The binding site on the Erwinia colicin transporter posed a problem of mixed chemistry. A helix presented tryptophan, leucine and isoleucine side chains among charged ones, and neighbouring strands offered polar backbone groups. An antibody Fv had to cover the nonpolar surface while accommodating the polar groups around it.

Target sequence: MASGKKIIAGCLLPGMLLLAGCQSATQAGREKQPPPTRQQMQTVAERQCSKKQDGLTHQQCLYYTQMQYGFQHNFYDAERYKGRRCAVTVGWHNGRYAVLSTQGDEILCLKSWSVIGSAENLPPPPAGFPPQMVIDFTPR

Starting Fv: VH: QVQLVQSGAEVKKPGASVKVSCKAFGYTFTDNMIHWVRQAPGQGLEWVGWIFPRNGDTNYAQKFQGRVTMTRDTSISTAYMELSRLRSDDTAVYYCARMIFSSSEPDRYFYWGQGTMVTVSS VL: DIQMTQSPSSVSASVGDRVTIACRASQSIGNLLNWYQQRPGKAPQLLIYADFLLASGVPSRFSGSGSGTDFTLTINSLQPEDFATYYCQQFYDLTATFGGGTKLEIK

Here is the predicted structure of the unmutated complex.
């Protein structure tokens, strides 16, 4: 129900995580970096979620921001995939997120398996959150 | 019915080139990568590379970089693999395959051609 | 390219046995590993994808486990039709290299 007041500006939708446009678009050839720590992701999320977040609870903001940060960090070569789109359904399995299905451009969708399936230190879904989540893997 | 139909067996001399074709039926050819995998007699599977037919993007295994060229003709739903400077150890069955890991039912999208025997002998 | 090392290269077993086949990646690949069965003279068939997801129509006696660099295919209660060669394949970062294969022979 709650309309995402700033869906485009917020990079977040209920039940959907946007990865497009949140990275520096000018940084081509970024190298793979060590995964962020849980504490690093929490710090980023607390800072971002200290502002008003219409349509989201504080807990939702913290969770989705950590997810976005972790996946964006692991998608270090996103620039190579500009102009492609993939919707990725993920679920929590065995202490990490697993890709359950994809729909879209096969090259980007195959890449998303790697980005999501090898991501580390992400928080589990909080109680009451959907068991599955759709991620919009659309680099711009 | 998804089907990948390959060109017939080839016999080549060392130093020659071979071009194997793979015609796709039963799906939208431009939607999915076509992989090429070879298997020498009595040996295991070896990934050669893939082509994405929509735009012609390729990715080759490092062993074949510089000797393999993958192309396609979208008007006839056909992918091609050309291997140059053939050696006797290139003798193998060459398969084209659709290996789609991005769907909820990946077994519907894992299809192999019948294979093409390429024999390299003096 | 990521190298995939399979062991053993062959195994002899009897109907009803439990068989395990190992696969090791040269770097961490998360859960991005498939298992294939190949019968003589046939193209490979998918058994397991993404480490643990069973392909449609594959009997539940097949299972996959592991993560990162070390993976295992398990066949519980081996059947005569399971006599074949088995391959692992990684699909990390847009490549698709195979292990060397494990030939399963009936004792």

All structures and outcomes here were computed rather than measured, so every effect on binding is a prediction. Residues were numbered sequentially along each chain, not by an antibody convention. Each design was built from the current lead, initially the starting Fv, and compared with it.

## Design 1

Heavy-chain N32→D altered a CDR-H1 residue that lay against target E106 and hydrogen-bonded to it. The design underperformed the starting Fv in silico by a wide margin. No reliable binding pose emerged, plausibly because a hydrogen-bond donor had become a negative charge beside a glutamate.

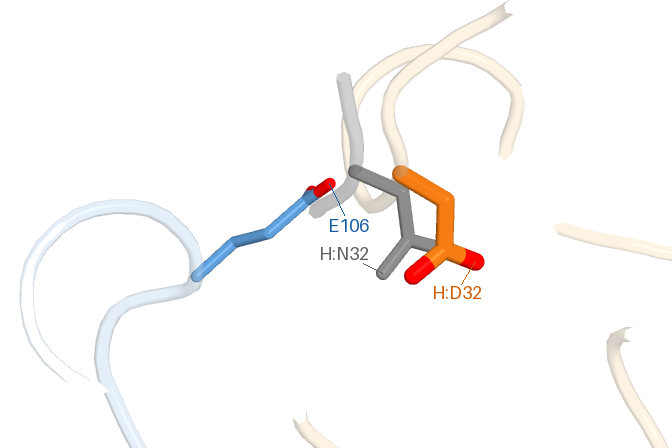
Heavy-chain N32→D beside target E106, with the old side chain gray, the new one orange and target residues blue. These views use one predicted model apiece and draw its polar contacts as dashes; a bond that most other predictions lack is treated as absent in the text.

## Design 2

Light-chain Y92→F removed the hydroxyl from a CDR-L3 tyrosine that hydrogen-bonded to target K32 and rested on S114. This design outperformed the start in silico and became the current lead. The phenylalanine contacted target S114 and S118, suggesting that ring packing along the helix mattered more than the hydrogen bond.

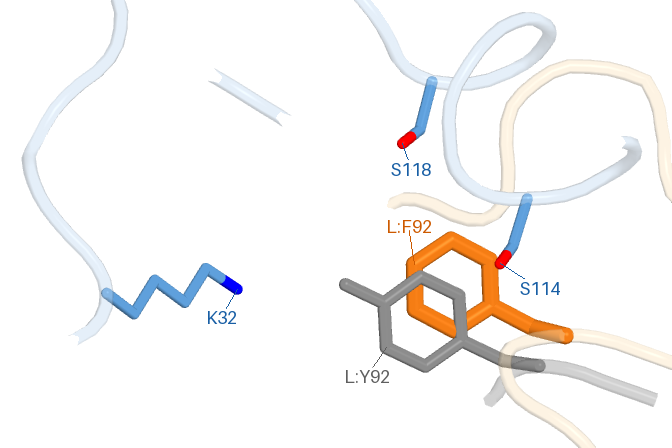
Light-chain Y92→F with target K32, S114 and S118.

## Design 3

In CDR-L3, light-chain D93→T replaced an aspartate that formed a salt bridge with target K111 but also lay near the like-charged D77. In silico, the design severely underperformed the current lead. The complex could not be modelled with confidence; losing the salt bridge may have outweighed any relief from repulsion.

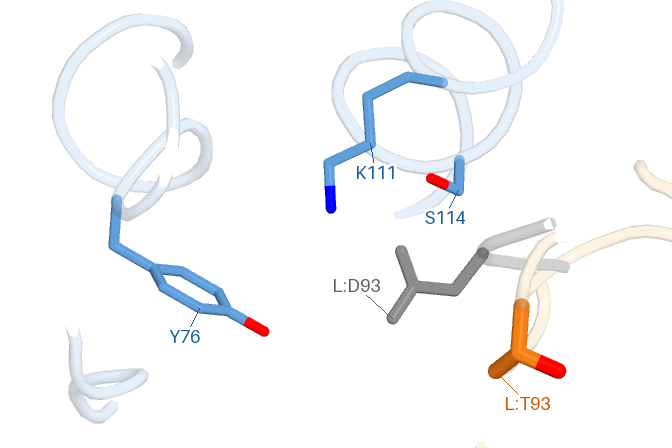
Light-chain D93→T with target Y76, K111 and S114.

## Design 4

Light-chain N31→K changed a CDR-L1 asparagine that touched target A98 and hydrogen-bonded to the V99 backbone. The result greatly underperformed in silico and had no dependable pose. Lysine was probably too long to reproduce the backbone bond, and its charge may have been unwelcome near target R96.

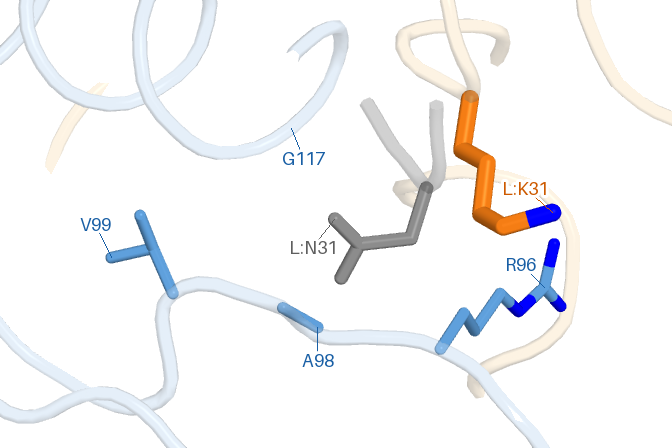
Light-chain N31→K with target R96, A98, V99 and G117.

## Design 5

Heavy-chain F52→R and N55→D in CDR-H2 were combined with light-chain L32→W in CDR-L1. The phenylalanine had contacted target I107, the asparagine had grazed R84, and the leucine had covered W113 and S114. Together, the mutations underperformed the current lead badly in silico.

Heavy-chain R52 still met target I107 but brought positive charge near R84, while heavy-chain D55 found no lasting partner. Light-chain W32 lay against target L110 and W113. Heavy-chain N32 lost its hydrogen bond to target E106, and heavy-chain F101 lost its hold on target L110 and W113. Repulsion and crowding were both plausible causes, but could not be separated.

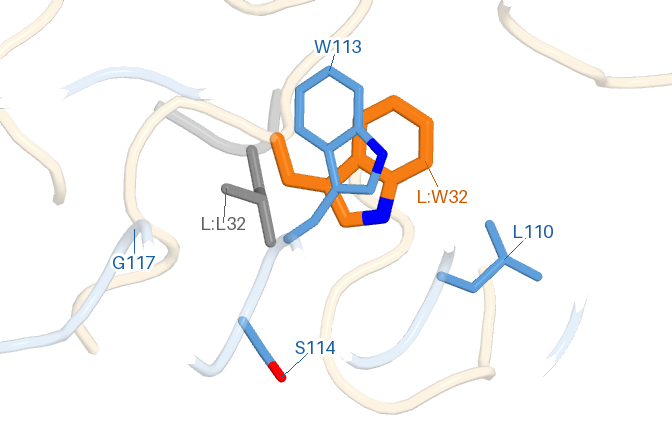
Light-chain L32→W with target L110, W113, S114 and G117.

## Design 6

Heavy-chain F101→G removed a CDR-H3 ring that leaned on target L110, at a position whose backbone hydrogen-bonded to target T102 and W113. The design outperformed the current lead in silico, and the mutation was carried forward.

The glycine only brushed target T102 and E106, but its neighbours gained contacts: heavy-chain I100 with target W113, and heavy-chain P106 with target S101. Heavy-chain S102 exchanged packing against target E106 for a backbone hydrogen bond, while light-chain L94 lost contact with target K111. Glycine may have let the loop settle more favorably.

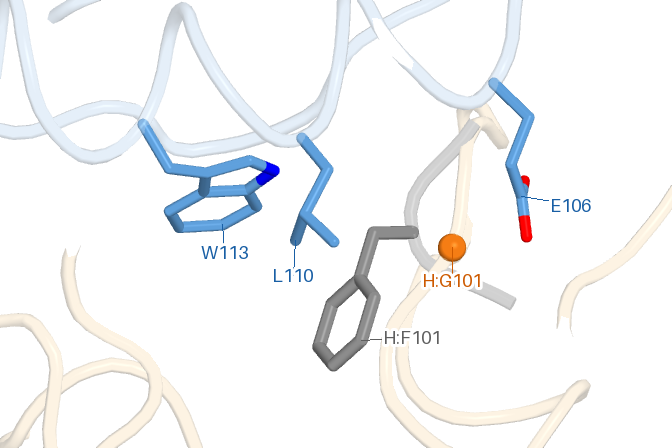
Heavy-chain F101→G with target E106, L110 and W113.

## Design 7

Light-chain L94→E put a carboxylate where a CDR-L3 leucine had touched target L110. It underperformed in silico. The glutamate kept that contact and hydrogen-bonded to target Y81, but light-chain D93 lost its salt bridge to target K111 and its backbone bond to S114. Adjacent acidic residues may have unsettled the loop.

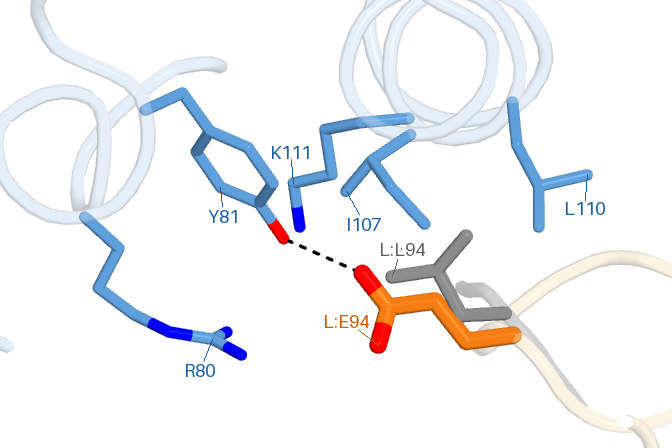
Light-chain L94→E with target R80, Y81, I107, L110 and K111.

## Design 8

Heavy-chain S104→Y enlarged a CDR-H3 residue that only skimmed target S101 and T102. Against the current lead, this design underperformed in silico. The tyrosine made no persistent contact. Although contacts appeared elsewhere, including a salt bridge from heavy-chain D57 to target R84, heavy-chain I100, S103 and P106 lost interactions with target W113, T102 and S101, respectively. The ring seemingly displaced the loop without contributing itself.

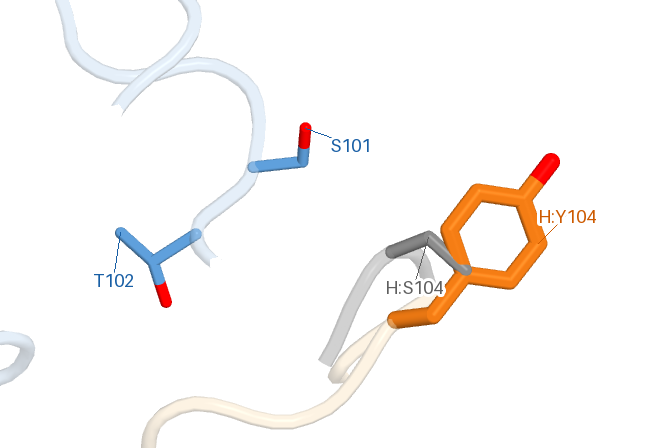
Heavy-chain S104→Y with target S101 and T102.

## Design 9

Heavy-chain S103→D and P106→A in CDR-H3 accompanied light-chain L94→D. The serine had shared a backbone-to-backbone hydrogen bond with target T102, the proline had rested on S101, and the leucine on L110. The combination heavily underperformed in silico, leaving no trustworthy pose. An acid at light-chain position 94 echoed design 7, but either heavy-chain mutation could also have been responsible.

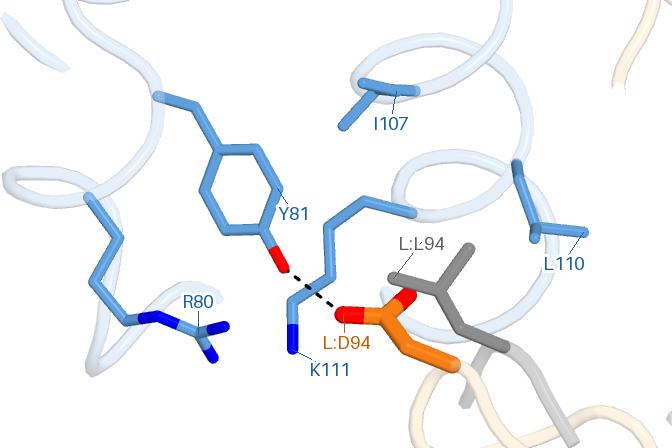
Light-chain L94→D with target R80, Y81, I107, L110 and K111.

## Design 10

Heavy-chain I100→G deleted a CDR-H3 side chain that lay against target W113. In silico, it underperformed the current lead. The glycine scarcely reached target E106, and although light-chain Y49 now met target W113, heavy-chain F52 and S102 lost interactions with target E106, as did heavy-chain P106 with target S101. Consecutive glycines may have left the loop too flexible.

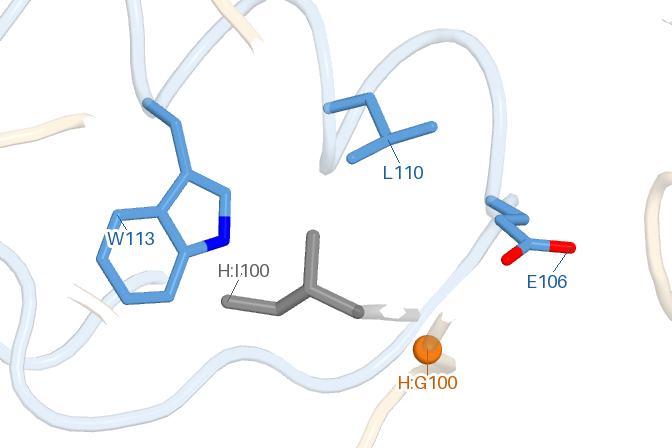
Heavy-chain I100→G with target E106, L110 and W113.

## Design 11

Heavy-chain N32→R and S102→R were introduced with light-chain L32→A. The asparagine had hydrogen-bonded to target E106. The CDR-H3 serine had touched target C109, bonded to the G104 backbone and used its own backbone to bond to E106, while the leucine had covered target W113 and S114. This design outperformed the current lead in silico, and all three mutations were retained.

Heavy-chain R32 formed a salt bridge with target E106, and heavy-chain R102 lay against target T102. Light-chain A32 still touched target W113, while light-chain F91 gained target L110 and light-chain F92 gained target W113 and G117. Heavy-chain I100, S103 and P106 gave up contacts. Charge pairing and extra room for the CDR-L3 rings were plausible benefits, though no mutation was tested alone.

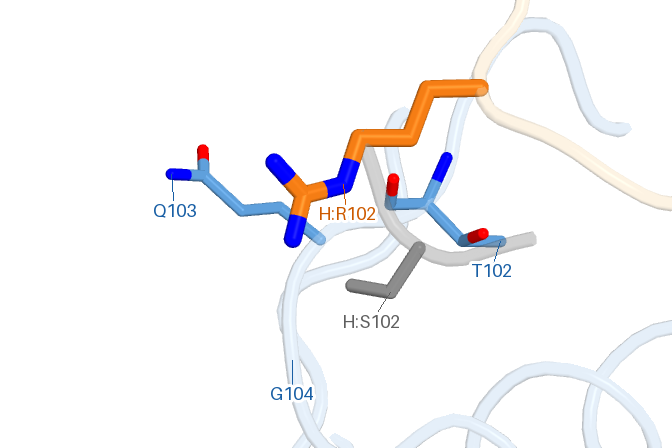
Heavy-chain S102→R with target T102, Q103 and G104, the old binder superimposed on the new pose.

## Design 12

Light-chain N31→M replaced the amide that contacted target A98 and bonded to the V99 backbone. The design underperformed in silico by a large margin. Methionine touched target H93, R96 and A98 but lacked the hydrogen bond. Light-chain A32 also lost target W113, and light-chain F52 and L53 lost target L100. As with lysine, a longer side chain apparently could not replace a short, well-placed amide.

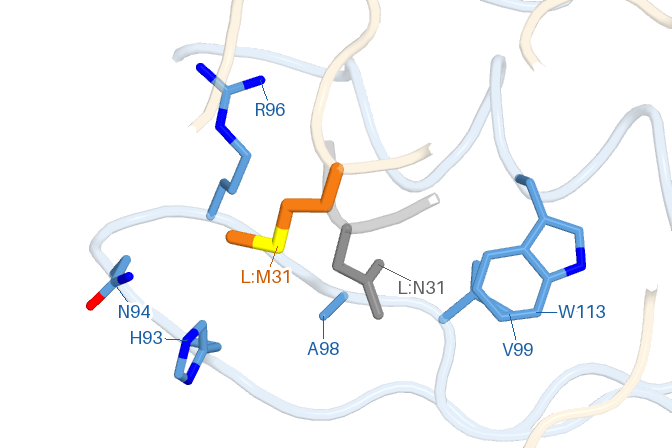
Light-chain N31→M with target H93, R96, A98, V99 and W113.

## Design 13

Heavy-chain F52→W enlarged the CDR-H2 ring resting on target E106 and I107. The design performed about level with the current lead in silico and was not adopted. Tryptophan kept both contacts, suggesting room for either aromatic residue, although heavy-chain R32 lost its salt bridge to target E106.

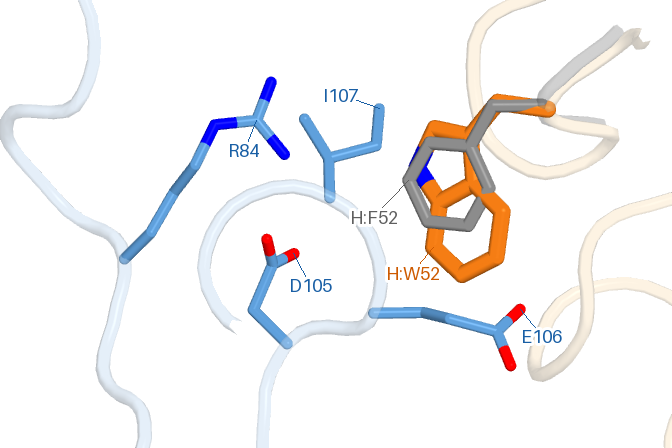
Heavy-chain F52→W with target R84, D105, E106 and I107.

## Design 14

In CDR-L2, light-chain A50→T added bulk to a residue that sat against target W113. This mutation underperformed sharply in silico. Threonine preserved that contact, and heavy-chain D57 gained a salt bridge with target R84, but light-chain F52 lost target H93, A98 and L100. The branched side chain probably pushed the loop away from the strands.

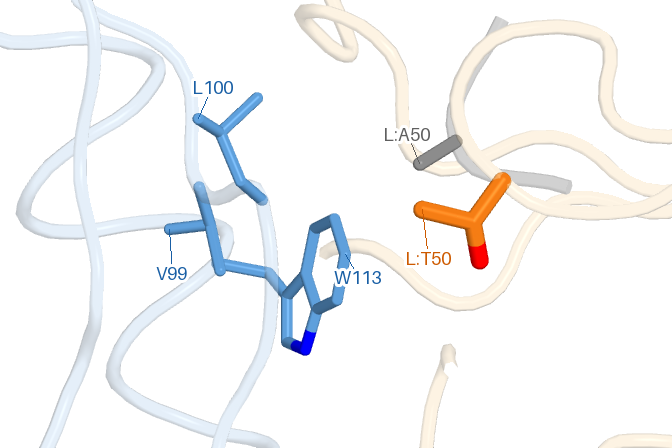
Light-chain A50→T with target V99, L100 and W113.

## Design 15

Heavy-chain F52→V was joined by light-chain N31→Q and A50→K. On the target, the phenylalanine had contacted E106 and I107, the asparagine A98 and the V99 backbone, and the alanine W113. In silico, the combination greatly underperformed the current lead.

Valine retained only target I107, glutamine just grazed A98, and lysine still met W113. Despite some gains elsewhere, heavy-chain R32 lost its salt bridge, heavy-chain M33 lost target L110, and light-chain F52 lost target H93. The outcome fitted the earlier sensitivity of both light-chain positions to larger residues, without isolating a cause.

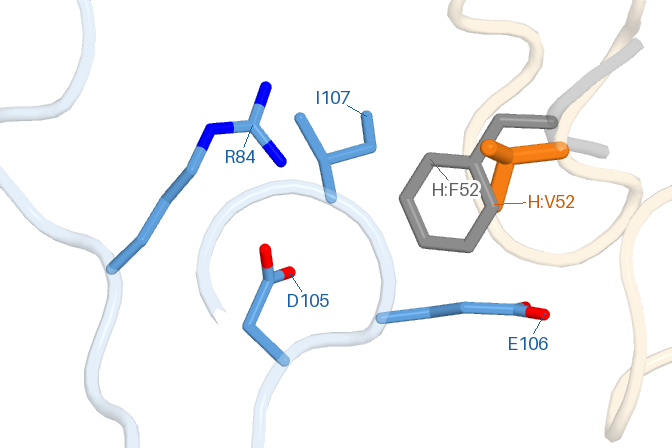
Heavy-chain F52→V with target R84, D105, E106 and I107.

## Design 16

Heavy-chain M33→L changed a CDR-H1 residue that contacted target E106, I107 and L110, and whose backbone hydrogen-bonded to E106. It roughly matched the current lead in silico and was not carried forward. Leucine kept the interactions with target E106 but no longer reached I107 or L110. The contacts did not explain why this loss cost so little.

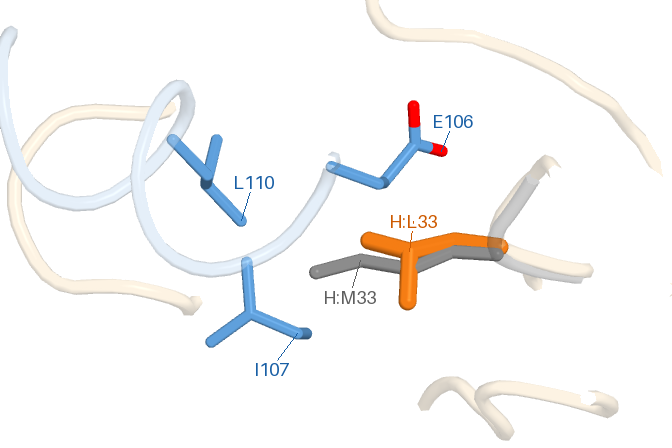
Heavy-chain M33→L with target E106, I107 and L110.

## The resulting Fv

Design 11 was the best overall and far outperformed the start in silico, with a confidently predicted interface. It carried heavy-chain N32→R, F101→G and S102→R, together with light-chain L32→A and Y92→F.

Final Fv: VH: QVQLVQSGAEVKKPGASVKVSCKAFGYTFTDRMIHWVRQAPGQGLEWVGWIFPRNGDTNYAQKFQGRVTMTRDTSISTAYMELSRLRSDDTAVYYCARMIGRSSEPDRYFYWGQGTMVTVSS VL: DIQMTQSPSSVSASVGDRVTIACRASQSIGNALNWYQQRPGKAPQLLIYADFLLASGVPSRFSGSGSGTDFTLTINSLQPEDFATYYCQQFFDLTATFGGGTKLEIK

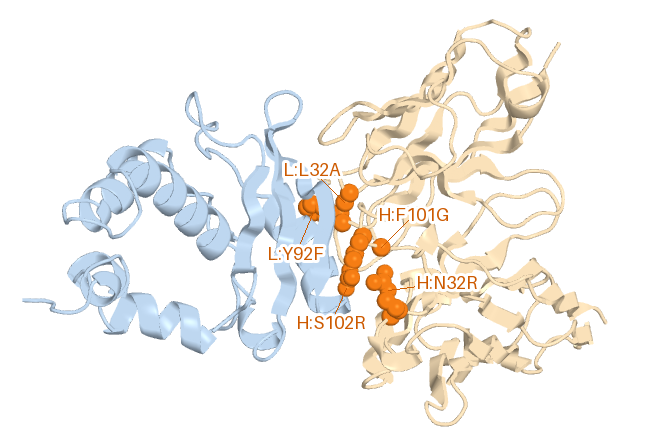
The whole final complex, with the target pale blue, the binder pale orange and side chains that differ from the start as orange spheres.

## What the predictions favored

The predictions favored nonpolar cover for the target helix. Heavy-chain M33, W50 and F52 surrounded target I107, while light-chain F91, F92 and L94 together covered target L110 and W113. Small alanines at light-chain positions 32 and 50 fitted against that tryptophan, and light-chain F52 and L53 lay on the strands. Tryptophan at heavy-chain position 52 and leucine at heavy-chain position 33 were tolerated without benefit.

The favored polar residues were light-chain N31 at the target V99 backbone and light-chain D93, although the latter's salt bridge was not evident in the final model. Opposite target E106, heavy-chain position 32 suited a hydrogen-bond donor or a positive charge. In heavy-chain CDR-H3, the models preferred glycine at 101, isoleucine over glycine at 100, and serine over tyrosine at 104.

The predictions disfavored acids at heavy-chain position 32 and light-chain position 94, threonine in place of light-chain D93, and larger side chains at light-chain positions 31 and 50.